The target is ribosomal protein S18 acetylase RimI from Allokutzneria.

Target sequence, possibly a single domain: MDIRRAGPDDWEQYRDIRLAALAEAPYAFGSTLAREQPFTETQWRDRLSRGATFLGYLSGTACALASGTSSHELVSVWAAPSARGTGLAAAVVEAVLAWAAPSPMTMWVAEDNTAAIRFYVRLGFSFTGDRAPLPSDPSRHELSMRRSPPASS

Starting nanobody, numbered sequentially along the chain: EVQLQASGGGFVQPGGSLRLSCAASGSLDDVANIGWFRQAPGKEREFVSAINVDDGSISYYADSVKGRFTISRDNSKNTVYLQMNSLRAEDTATYYCAPIFYRRGKRLDDYWGQGTQVTVSS

Here is the predicted structure of the unmutated complex.
């Protein structure tokens, strides 16, 4: 498997995997497919010019992504069903963590998404105590998690 | 920066009705939904209803208020309304309106103004 940082010139590939993620897992994100499907080339390029976005590849096909914002928030974490259980999701998140080091990383996870919570706990995230409405469905809630760099690293 | 102001609370008997208003000022560009929340004394703030800023036909309700409350928006006045019908004693609370942002991590406490008191008592 291969992990690469995406830049603005990768916007078509990023758009395609981002829209696939929103279609496949709509409640895993604050945004929606309907909101982002009409985005222009300029909007996609602009998103990639901020923070850092990493794409994960199996056999030359992008099938996982994760991004870190300039404020060191982990966002846009997704792996295609075909890439689950391969370690690719963990690898793209670890690339974001390495990019942000030595800064702590924060993120939000839907409170009823037990599998995602277990995944982030394995990567060293723990709950902060903050809770907010999920933007894609405000009747549901999301929990904040944070990972501080390991003291021995 | 967006600011929201709730108003329209009052005293009402069980079975009565009230209409709350949430006036918005500032930019809504980063706002996914405008939401109503309520807090009774000694209880945690809870979600009541929300309306999508980009598509006002999309709305959300807590199970406890479905069928009794209706959220709506007047884009020309930049105002969100919560019509509360068939009010019950358990609806007694301070009601707040707040923005729910697309960008995650923004705390609701930073954007709430003064609430408006709704008291349902016989």
């Amino acid at each position: 498997m291969d992990i690469r940082r995406a830049g603005p010139d990768d916007w078509e590939q990023y758009r395609d995997i981002r829209l696939a993620a929103l279609a496949e897992a709509p409640y895993a994100f604050g945004s929606t497919l309907a909101r982002e499907q009409p985005f222009t080339e300029t909007q996609w390029r602009d998103r990639l010019s901020r923070g850092a976005t990493f794409l994960g590849y199996l056999s030359g096909t992008a099938c996982a992504l994760a991004s870190g914002t300039s404020s060191h928030e982990l966002v846009s974490v997704w792996a295609a069903p075909s890439a689950r259980g391969t370690g690719l999701a963990a690898a793209v998140v670890e690339a974001v963590l390495a990019w942000a080091a030595p800064s702590p990383m924060t993120m939000w996870v839907a409170e009823d998404n037990t599998a995602a919570i277990r995944f982030y706990v394995r990567l060293g995230f723990s709950f902060t105590g903050d809770r907010a409405p999920l933007p894609s469905d405000p009747s549901r809630h999301e929990l904040s998690m944070r990972r501080s760099p390991p003291a021995s690293s | 920066e967006v600011q929201l102001q709730a108003s329209g609370g009052g005293f009402v008997q069980p079975g009565g009705s009230l209409r709350l208003s949430c006036a918005a000022s500032g930019s809504l560009d980063d706002v996914a939904n405008i939401g109503w929340f309520r807090q009774a004394p000694g209880k945690e703030r809870e979600f009541v209803s929300a309306i999508n800023v980009d598509d006002g036909s999309i709305s959300y309700y807590a199970d406890s208020v479905k069928g009794r409350f209706t959220i709506s928006r007047d884009n020309s006045k930049n105002t969100v309304y919560l019509q509360m019908n068939s009010l019950r004693a358990e609806d007694t609370a301070t009601y707040y309106c707040a923005p729910i942002f697309y960008r995650r991590g923004k705390r609701l406490d930073d954007y709430w103004g003064q609430g408006t008191q709704v008291t349902v008592s016989s």

All structures and outcomes here are computed rather than measured, and real binding may differ.

## Step 1: A50T/Y102D

Binder A50, in CDR2, rests against target P138, while Y102, in CDR3, lies against target S31 and R35. Swapping them for threonine and aspartate is predicted to weaken binding.

The variant has no reliable placement on the target. Aspartate could in principle pair with R35, but it gives up the broad surface of the tyrosine ring, and threonine may crowd P138. Either could be responsible, and the starting design remains the running best.

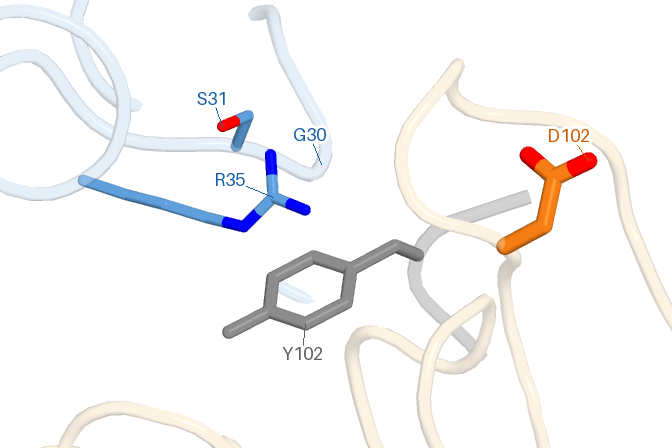
Y102D near target G30, S31 and R35, with the old side chain gray, the new one orange and target residues blue. The close-ups each come from a single predicted structure, whose polar contacts are dashed; a bond that most other predictions lack is treated as absent in the text.

## Step 2: A50S/R104K

Serine replaces binder A50 beside target P138, and lysine replaces R104 in CDR3. The arginine forms a salt bridge with target E142, hydrogen bonds to the backbone of W108, and leans on W108 and P135. The pair is computed to be unfavorable.

No clear pose emerges. Lysine keeps the charge but may not reproduce the flat, branched hydrogen-bonding group of arginine, and serine puts a hydroxyl against a nonpolar ring.

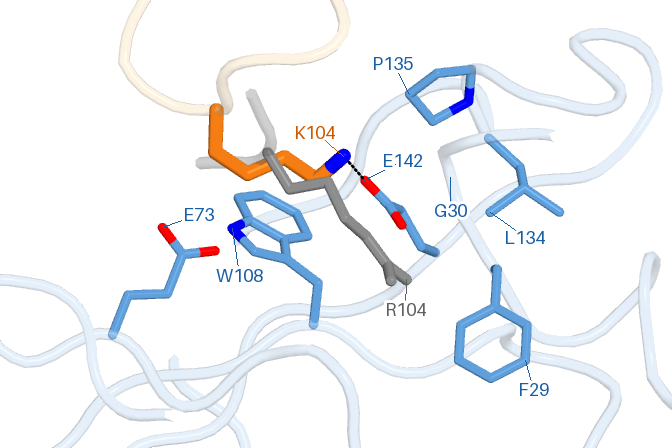
R104K with target residues including W108, P135 and E142.

## Step 3: N33L/R104V

Binder N33, in CDR1, hydrogen bonds to the backbone of target P135 and touches P138. It becomes leucine, while R104, the partner of target E142, becomes valine. The result is a predicted loss.

The binding mode becomes uncertain. Neither new side chain can hydrogen bond, so the swaps probably remove polar anchors without supplying a replacement.

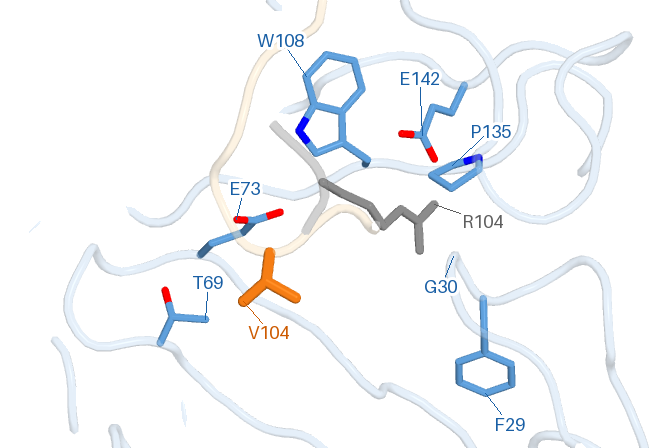
R104V, laid onto the earlier pose, near target W108, P135 and E142.

## Step 4: A50T/R103L

Threonine again replaces binder A50 next to target P138, now alongside leucine at R103, a CDR3 residue that only grazes target S71. The predicted effect is negative.

The variant finds no settled position. Since R103 makes so little contact, suspicion falls on crowding at position 50, although A50T is not tested alone.

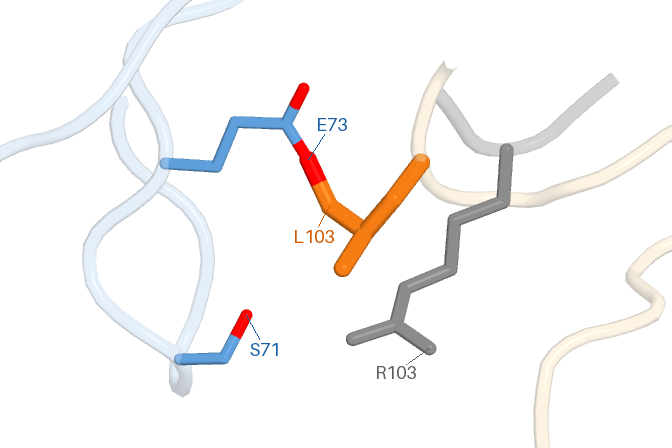
R103L beside target S71 and E73.

## Step 5: N33D/R104K

Aspartate takes the place of binder N33, which bonds to the target P135 backbone, and lysine that of R104, which pairs with target E142. These swaps are predicted to be deleterious.

The complex is poorly defined. A proline backbone offers only a carbonyl oxygen for hydrogen bonding, and charged aspartate has no hydrogen to donate to it. That may explain the loss, though R104K could contribute.

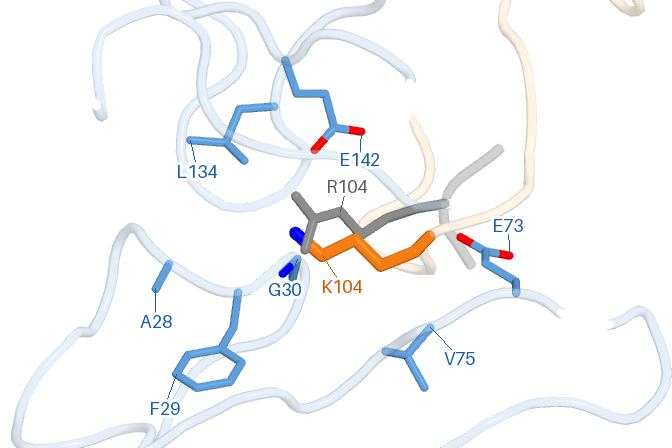
R104K, laid onto the earlier pose, near target F29, E73 and E142.

## Step 6: N33S/R104L

Binder N33, against target P135 and P138, shortens to serine, and R104, among target W108, P135 and E142, becomes leucine. Binding is predicted to weaken.

Again no pose is dependable. Serine can donate a hydrogen bond but may fall short of P135, and leucine cannot form a salt bridge.

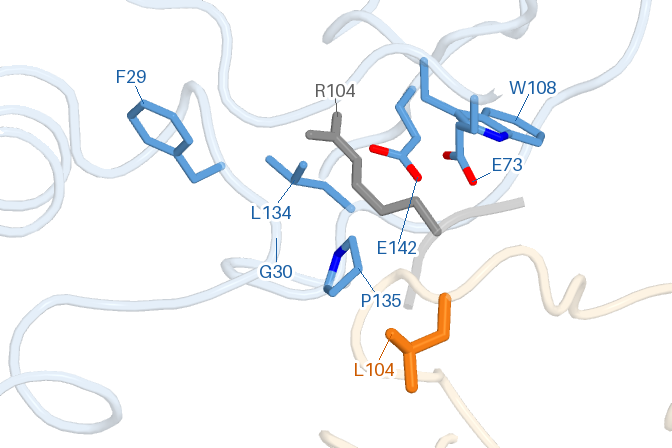
R104L, laid onto the earlier pose, with target W108, P135 and E142.

## Step 7: I100P/Y102P

Prolines enter CDR3 at binder I100, which nestles against target P135 and P138, and at Y102, which covers S31 and R35. The change is computed to be unfavorable.

The nanobody cannot be placed with confidence. Proline restricts the backbone and removes its amide hydrogen, so these swaps may distort the loop as well as shrink its contact surface.

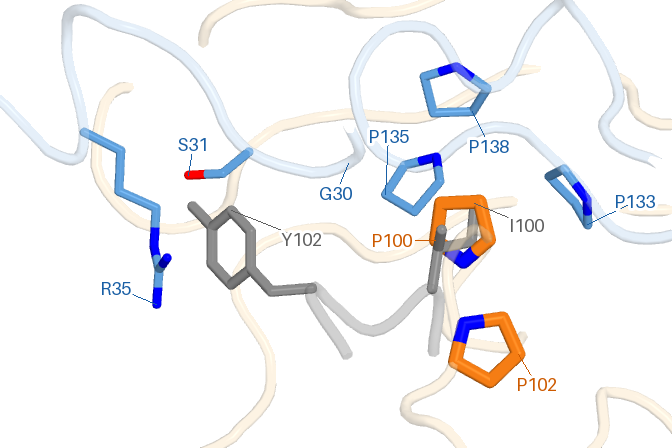
I100P/Y102P, laid onto the earlier pose, with target S31, R35, P135 and P138.

## Step 8: R103S/K106Y

Binder R103, in marginal contact with target S71, becomes serine, and K106, a CDR3 residue with no lasting target contact, becomes tyrosine. Together they are predicted to be neutral.

S103 has no steady partner, Y106 just brushes target W108 and P133, and binder R104 adds contact with target E73. These adjustments seem too peripheral to matter, and the starting design stays the running best.

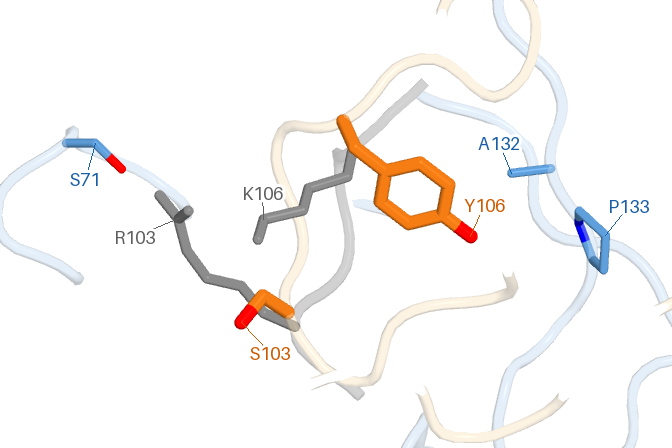
R103S/K106Y near target S71, A132 and P133.

## Step 9: A32Y/Y102G

A tyrosine is added at binder A32, a CDR1 residue that skims target P135, and removed at Y102, beside target S31 and R35. The outcome is a predicted loss.

No convincing arrangement results. Glycine leaves nothing to cover S31 and R35 and may loosen CDR3, while a large ring at position 32 may not fit.

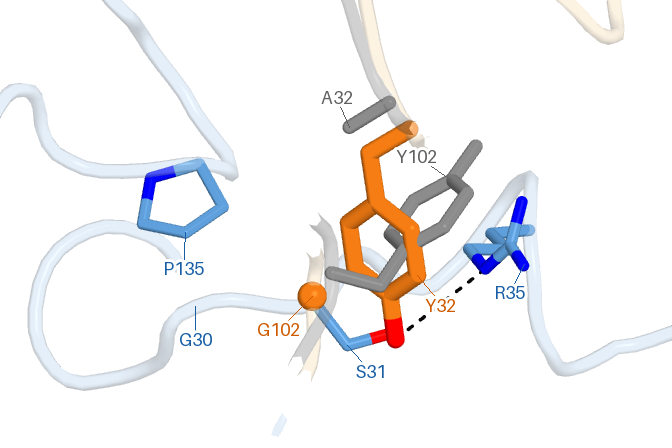
A32Y/Y102G with target G30, S31, R35 and P135.

## Step 10: N33K/R104E

Lysine replaces binder N33 at target P135 and P138, and glutamate reverses the charge of R104, the partner of target E142. The pair is predicted to strengthen binding and becomes the running best.

The pose shifts. K33 keeps the hydrogen bond to the P135 backbone and the contact with P138. E104 forms salt bridges with target R18 and R47, although it also sits near the like-charged E36. Binder R103 takes over the salt bridge to E142, and binder R107 settles against target W108.

The likely benefit is that CDR3 reaches a basic patch while neighboring arginines assume the old duties of R104. The separate contributions of the swaps are unknown.

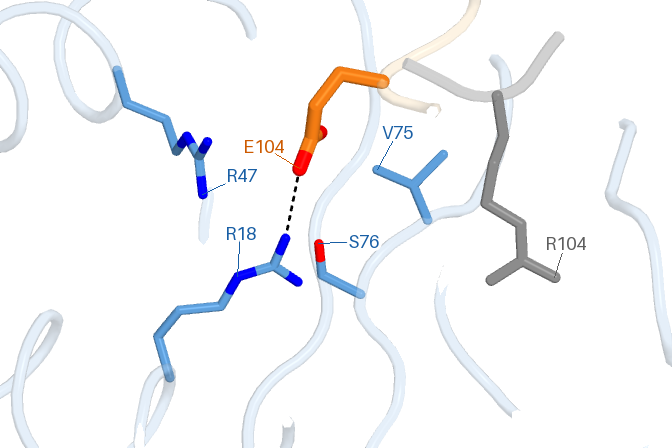
R104E, with the old binder laid onto the new pose, among target R18, R47, V75 and S76.

## Step 11: A50Y/Y102N

In the new running best, binder A50 only lightly touches target P138, and Y102 still lies against S31 and R35. Changing them to tyrosine and asparagine gives a large predicted loss.

The pose is no longer well defined. Tyrosine may be too bulky beside P138, and asparagine probably cannot replace the ring surface lost at position 102.

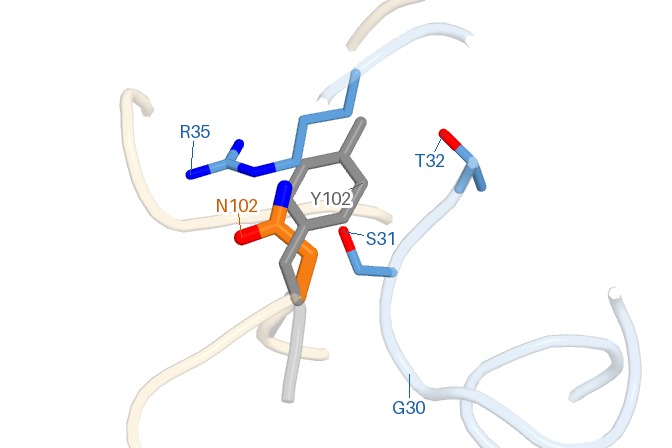
Y102N, laid onto the earlier pose, near target S31, T32 and R35.

## Step 12: I58T/D109Y

Binder I58 in CDR2 and D109 in CDR3, neither in steady contact with the target, become threonine and tyrosine. Predicted binding is essentially unchanged.

T58 remains unengaged, and Y109 only grazes target A132 and P133. An aromatic ring at the rim apparently buries too little to help, and neither swap is kept.

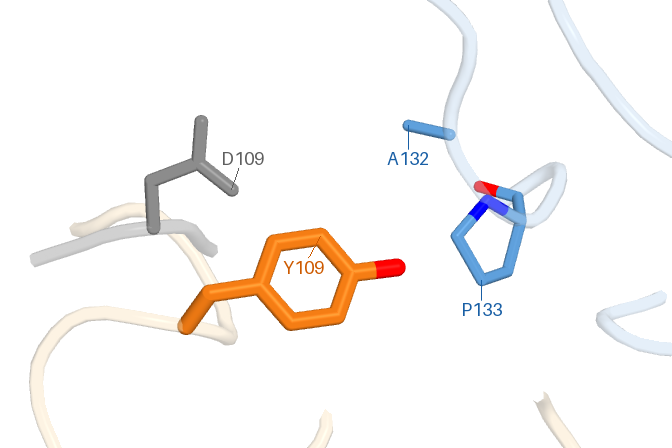
D109Y beside target A132 and P133.

## Step 13: K33R/F101V

Arginine replaces binder K33, the hydrogen-bond donor to target P135, and valine replaces F101, a CDR3 residue in faint contact with target G30 and P135. This is predicted to be strongly deleterious.

The model cannot settle on a pose. The wider tip of arginine may not fit where lysine does, or F101 may support the shape of CDR3 in a way its target contacts do not reveal.

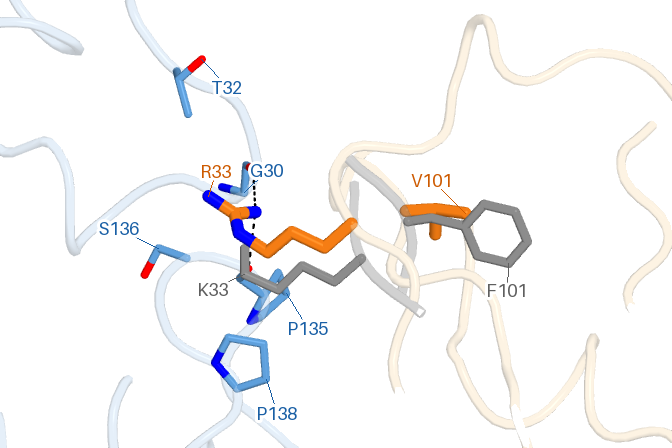
K33R/F101V with target G30, P135, S136 and P138.

## Step 14: S57D/E104G

Binder S57, in CDR2 and without a steady target partner, becomes aspartate. E104, paired with target R18 and R47, becomes glycine. The predicted effect is strongly negative.

No trustworthy pose remains. Losing the carboxylate that ties CDR3 to the basic patch is the simplest explanation, though an effect of S57D cannot be excluded.

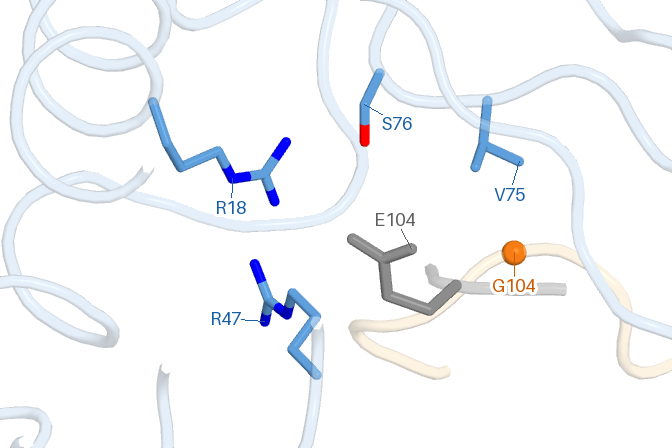
E104G, laid onto the earlier pose, with target R18, R47, V75 and S76.

## Step 15: G56S/R103S

Serines replace binder G56, which has no regular target contact from CDR2, and R103. That arginine now forms a salt bridge with target E142, rests against target G30 and shares a backbone hydrogen bond with it. The result is a large predicted gain, and both swaps enter the running best.

Neither serine holds a steady target contact, so the benefit appears indirect. Binder E104 keeps target R18, gives up R47, escapes the repulsion of E36, and now lies against V75 and hydrogen bonds to S76. Binder D29 gains a salt bridge with target R35.

Removing the arginine may let CDR3 seat itself better. However, R103S is part of a neutral pair in step 8, so the gain may depend on K33 and E104, or on G56S.

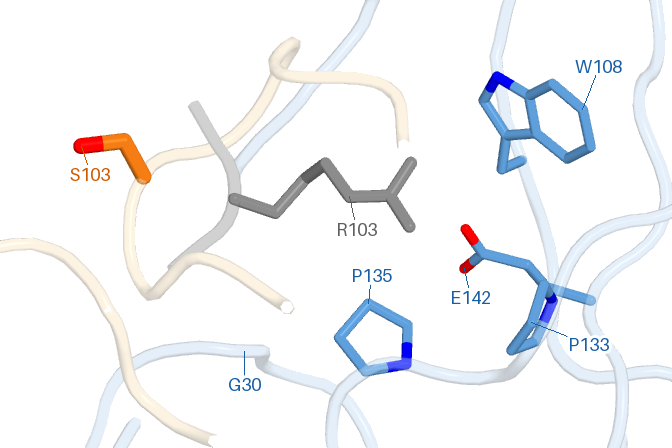
R103S with target G30, W108, P135 and E142.

## Step 16: K33N/E104R

Binder K33, at target P135 and P138, and E104, at R18, V75 and S76, return to their starting identities while the new serines stay. The reversal is computed to be highly unfavorable.

The binding mode becomes unclear. Arginine at position 104 would repel target R18 in the current pose. The serines alone evidently do not account for the progress, which seems to need K33, E104 or both.

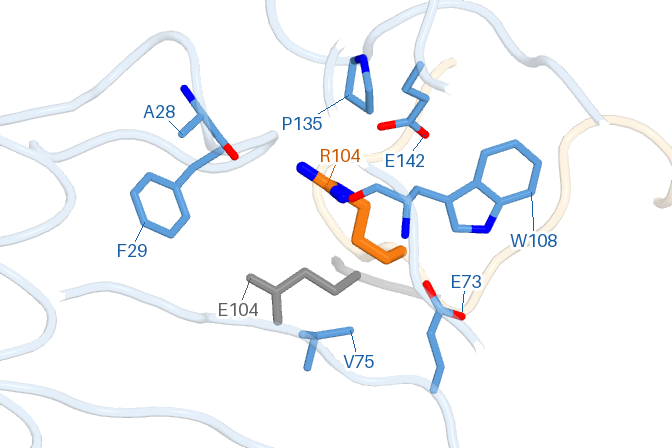
E104R, laid onto the earlier pose, near target E73, V75, W108 and E142.

## Step 17: Y102I/G105N

Isoleucine replaces binder Y102 against target S31 and R35, and asparagine replaces G105, a CDR3 residue that just reaches target E73. Binding is predicted to weaken greatly.

The variant lacks a credible pose. Branched isoleucine may be a poor substitute for a flat ring, and the loop may need the backbone freedom of glycine at position 105.

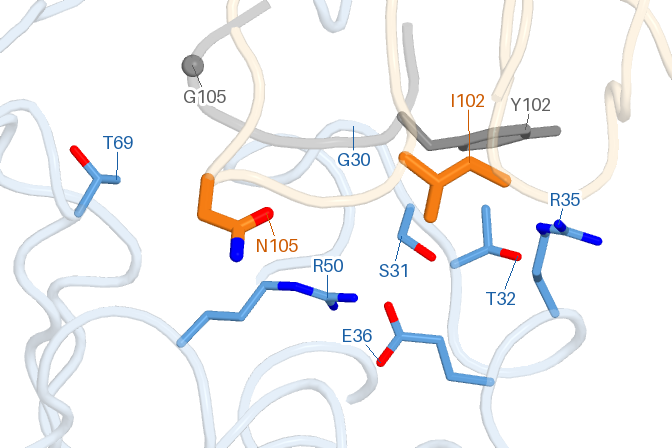
Y102I/G105N with target residues including S31, R35 and T69.

## The overall best design

The design from step 15, carrying N33K/G56S/R103S/R104E, is the overall best. It has a confidently modelled interface and a large predicted gain over the start.

Final sequence: EVQLQASGGGFVQPGGSLRLSCAASGSLDDVAKIGWFRQAPGKEREFVSAINVDDSSISYYADSVKGRFTISRDNSKNTVYLQMNSLRAEDTATYYCAPIFYSEGKRLDDYWGQGTQVTVSS

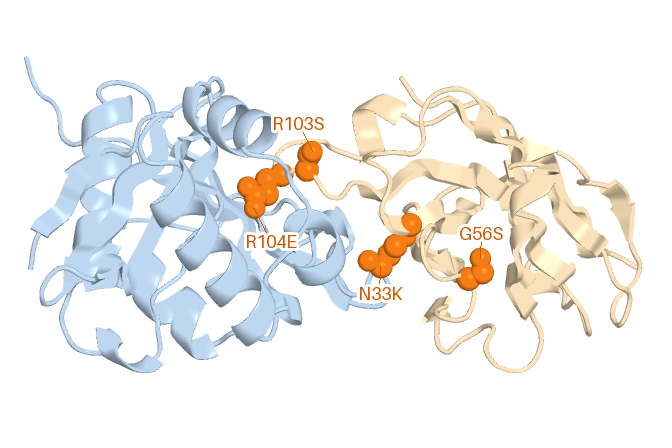
The whole final complex, with the target pale blue, the binder pale orange and side chains that differ from the start as orange spheres.

## What the target wants

The predictions favor nonpolar and aromatic cover for the proline-rich target stretch from P133 to S139. Binder F37 and L108 meet P133, while F47, Y60 and I100 gather around P138, so the framework shares the work with CDR3. Position 33 appears best served by a slender donor, here lysine, that reaches the P135 carbonyl.

They also favor matched charges around this patch. Binder E104 pairs with target R18 and engages V75 and S76. Binder R107 bridges to target E73 and E142 while lying against W108. Binder D29 and D30 pair with target R35, and the ring of binder Y102 covers R35 and S31. The favored design has serines at binder positions 56 and 103, neither in steady contact with the target.

With the caution that every swap is tested in a pair, the predictions argue against enlarging binder A50, replacing Y102, putting prolines at positions 100 and 102, or giving up the K33 and E104 combination. Tyrosines at the rim, at positions 106 and 109, bring no evident predicted benefit.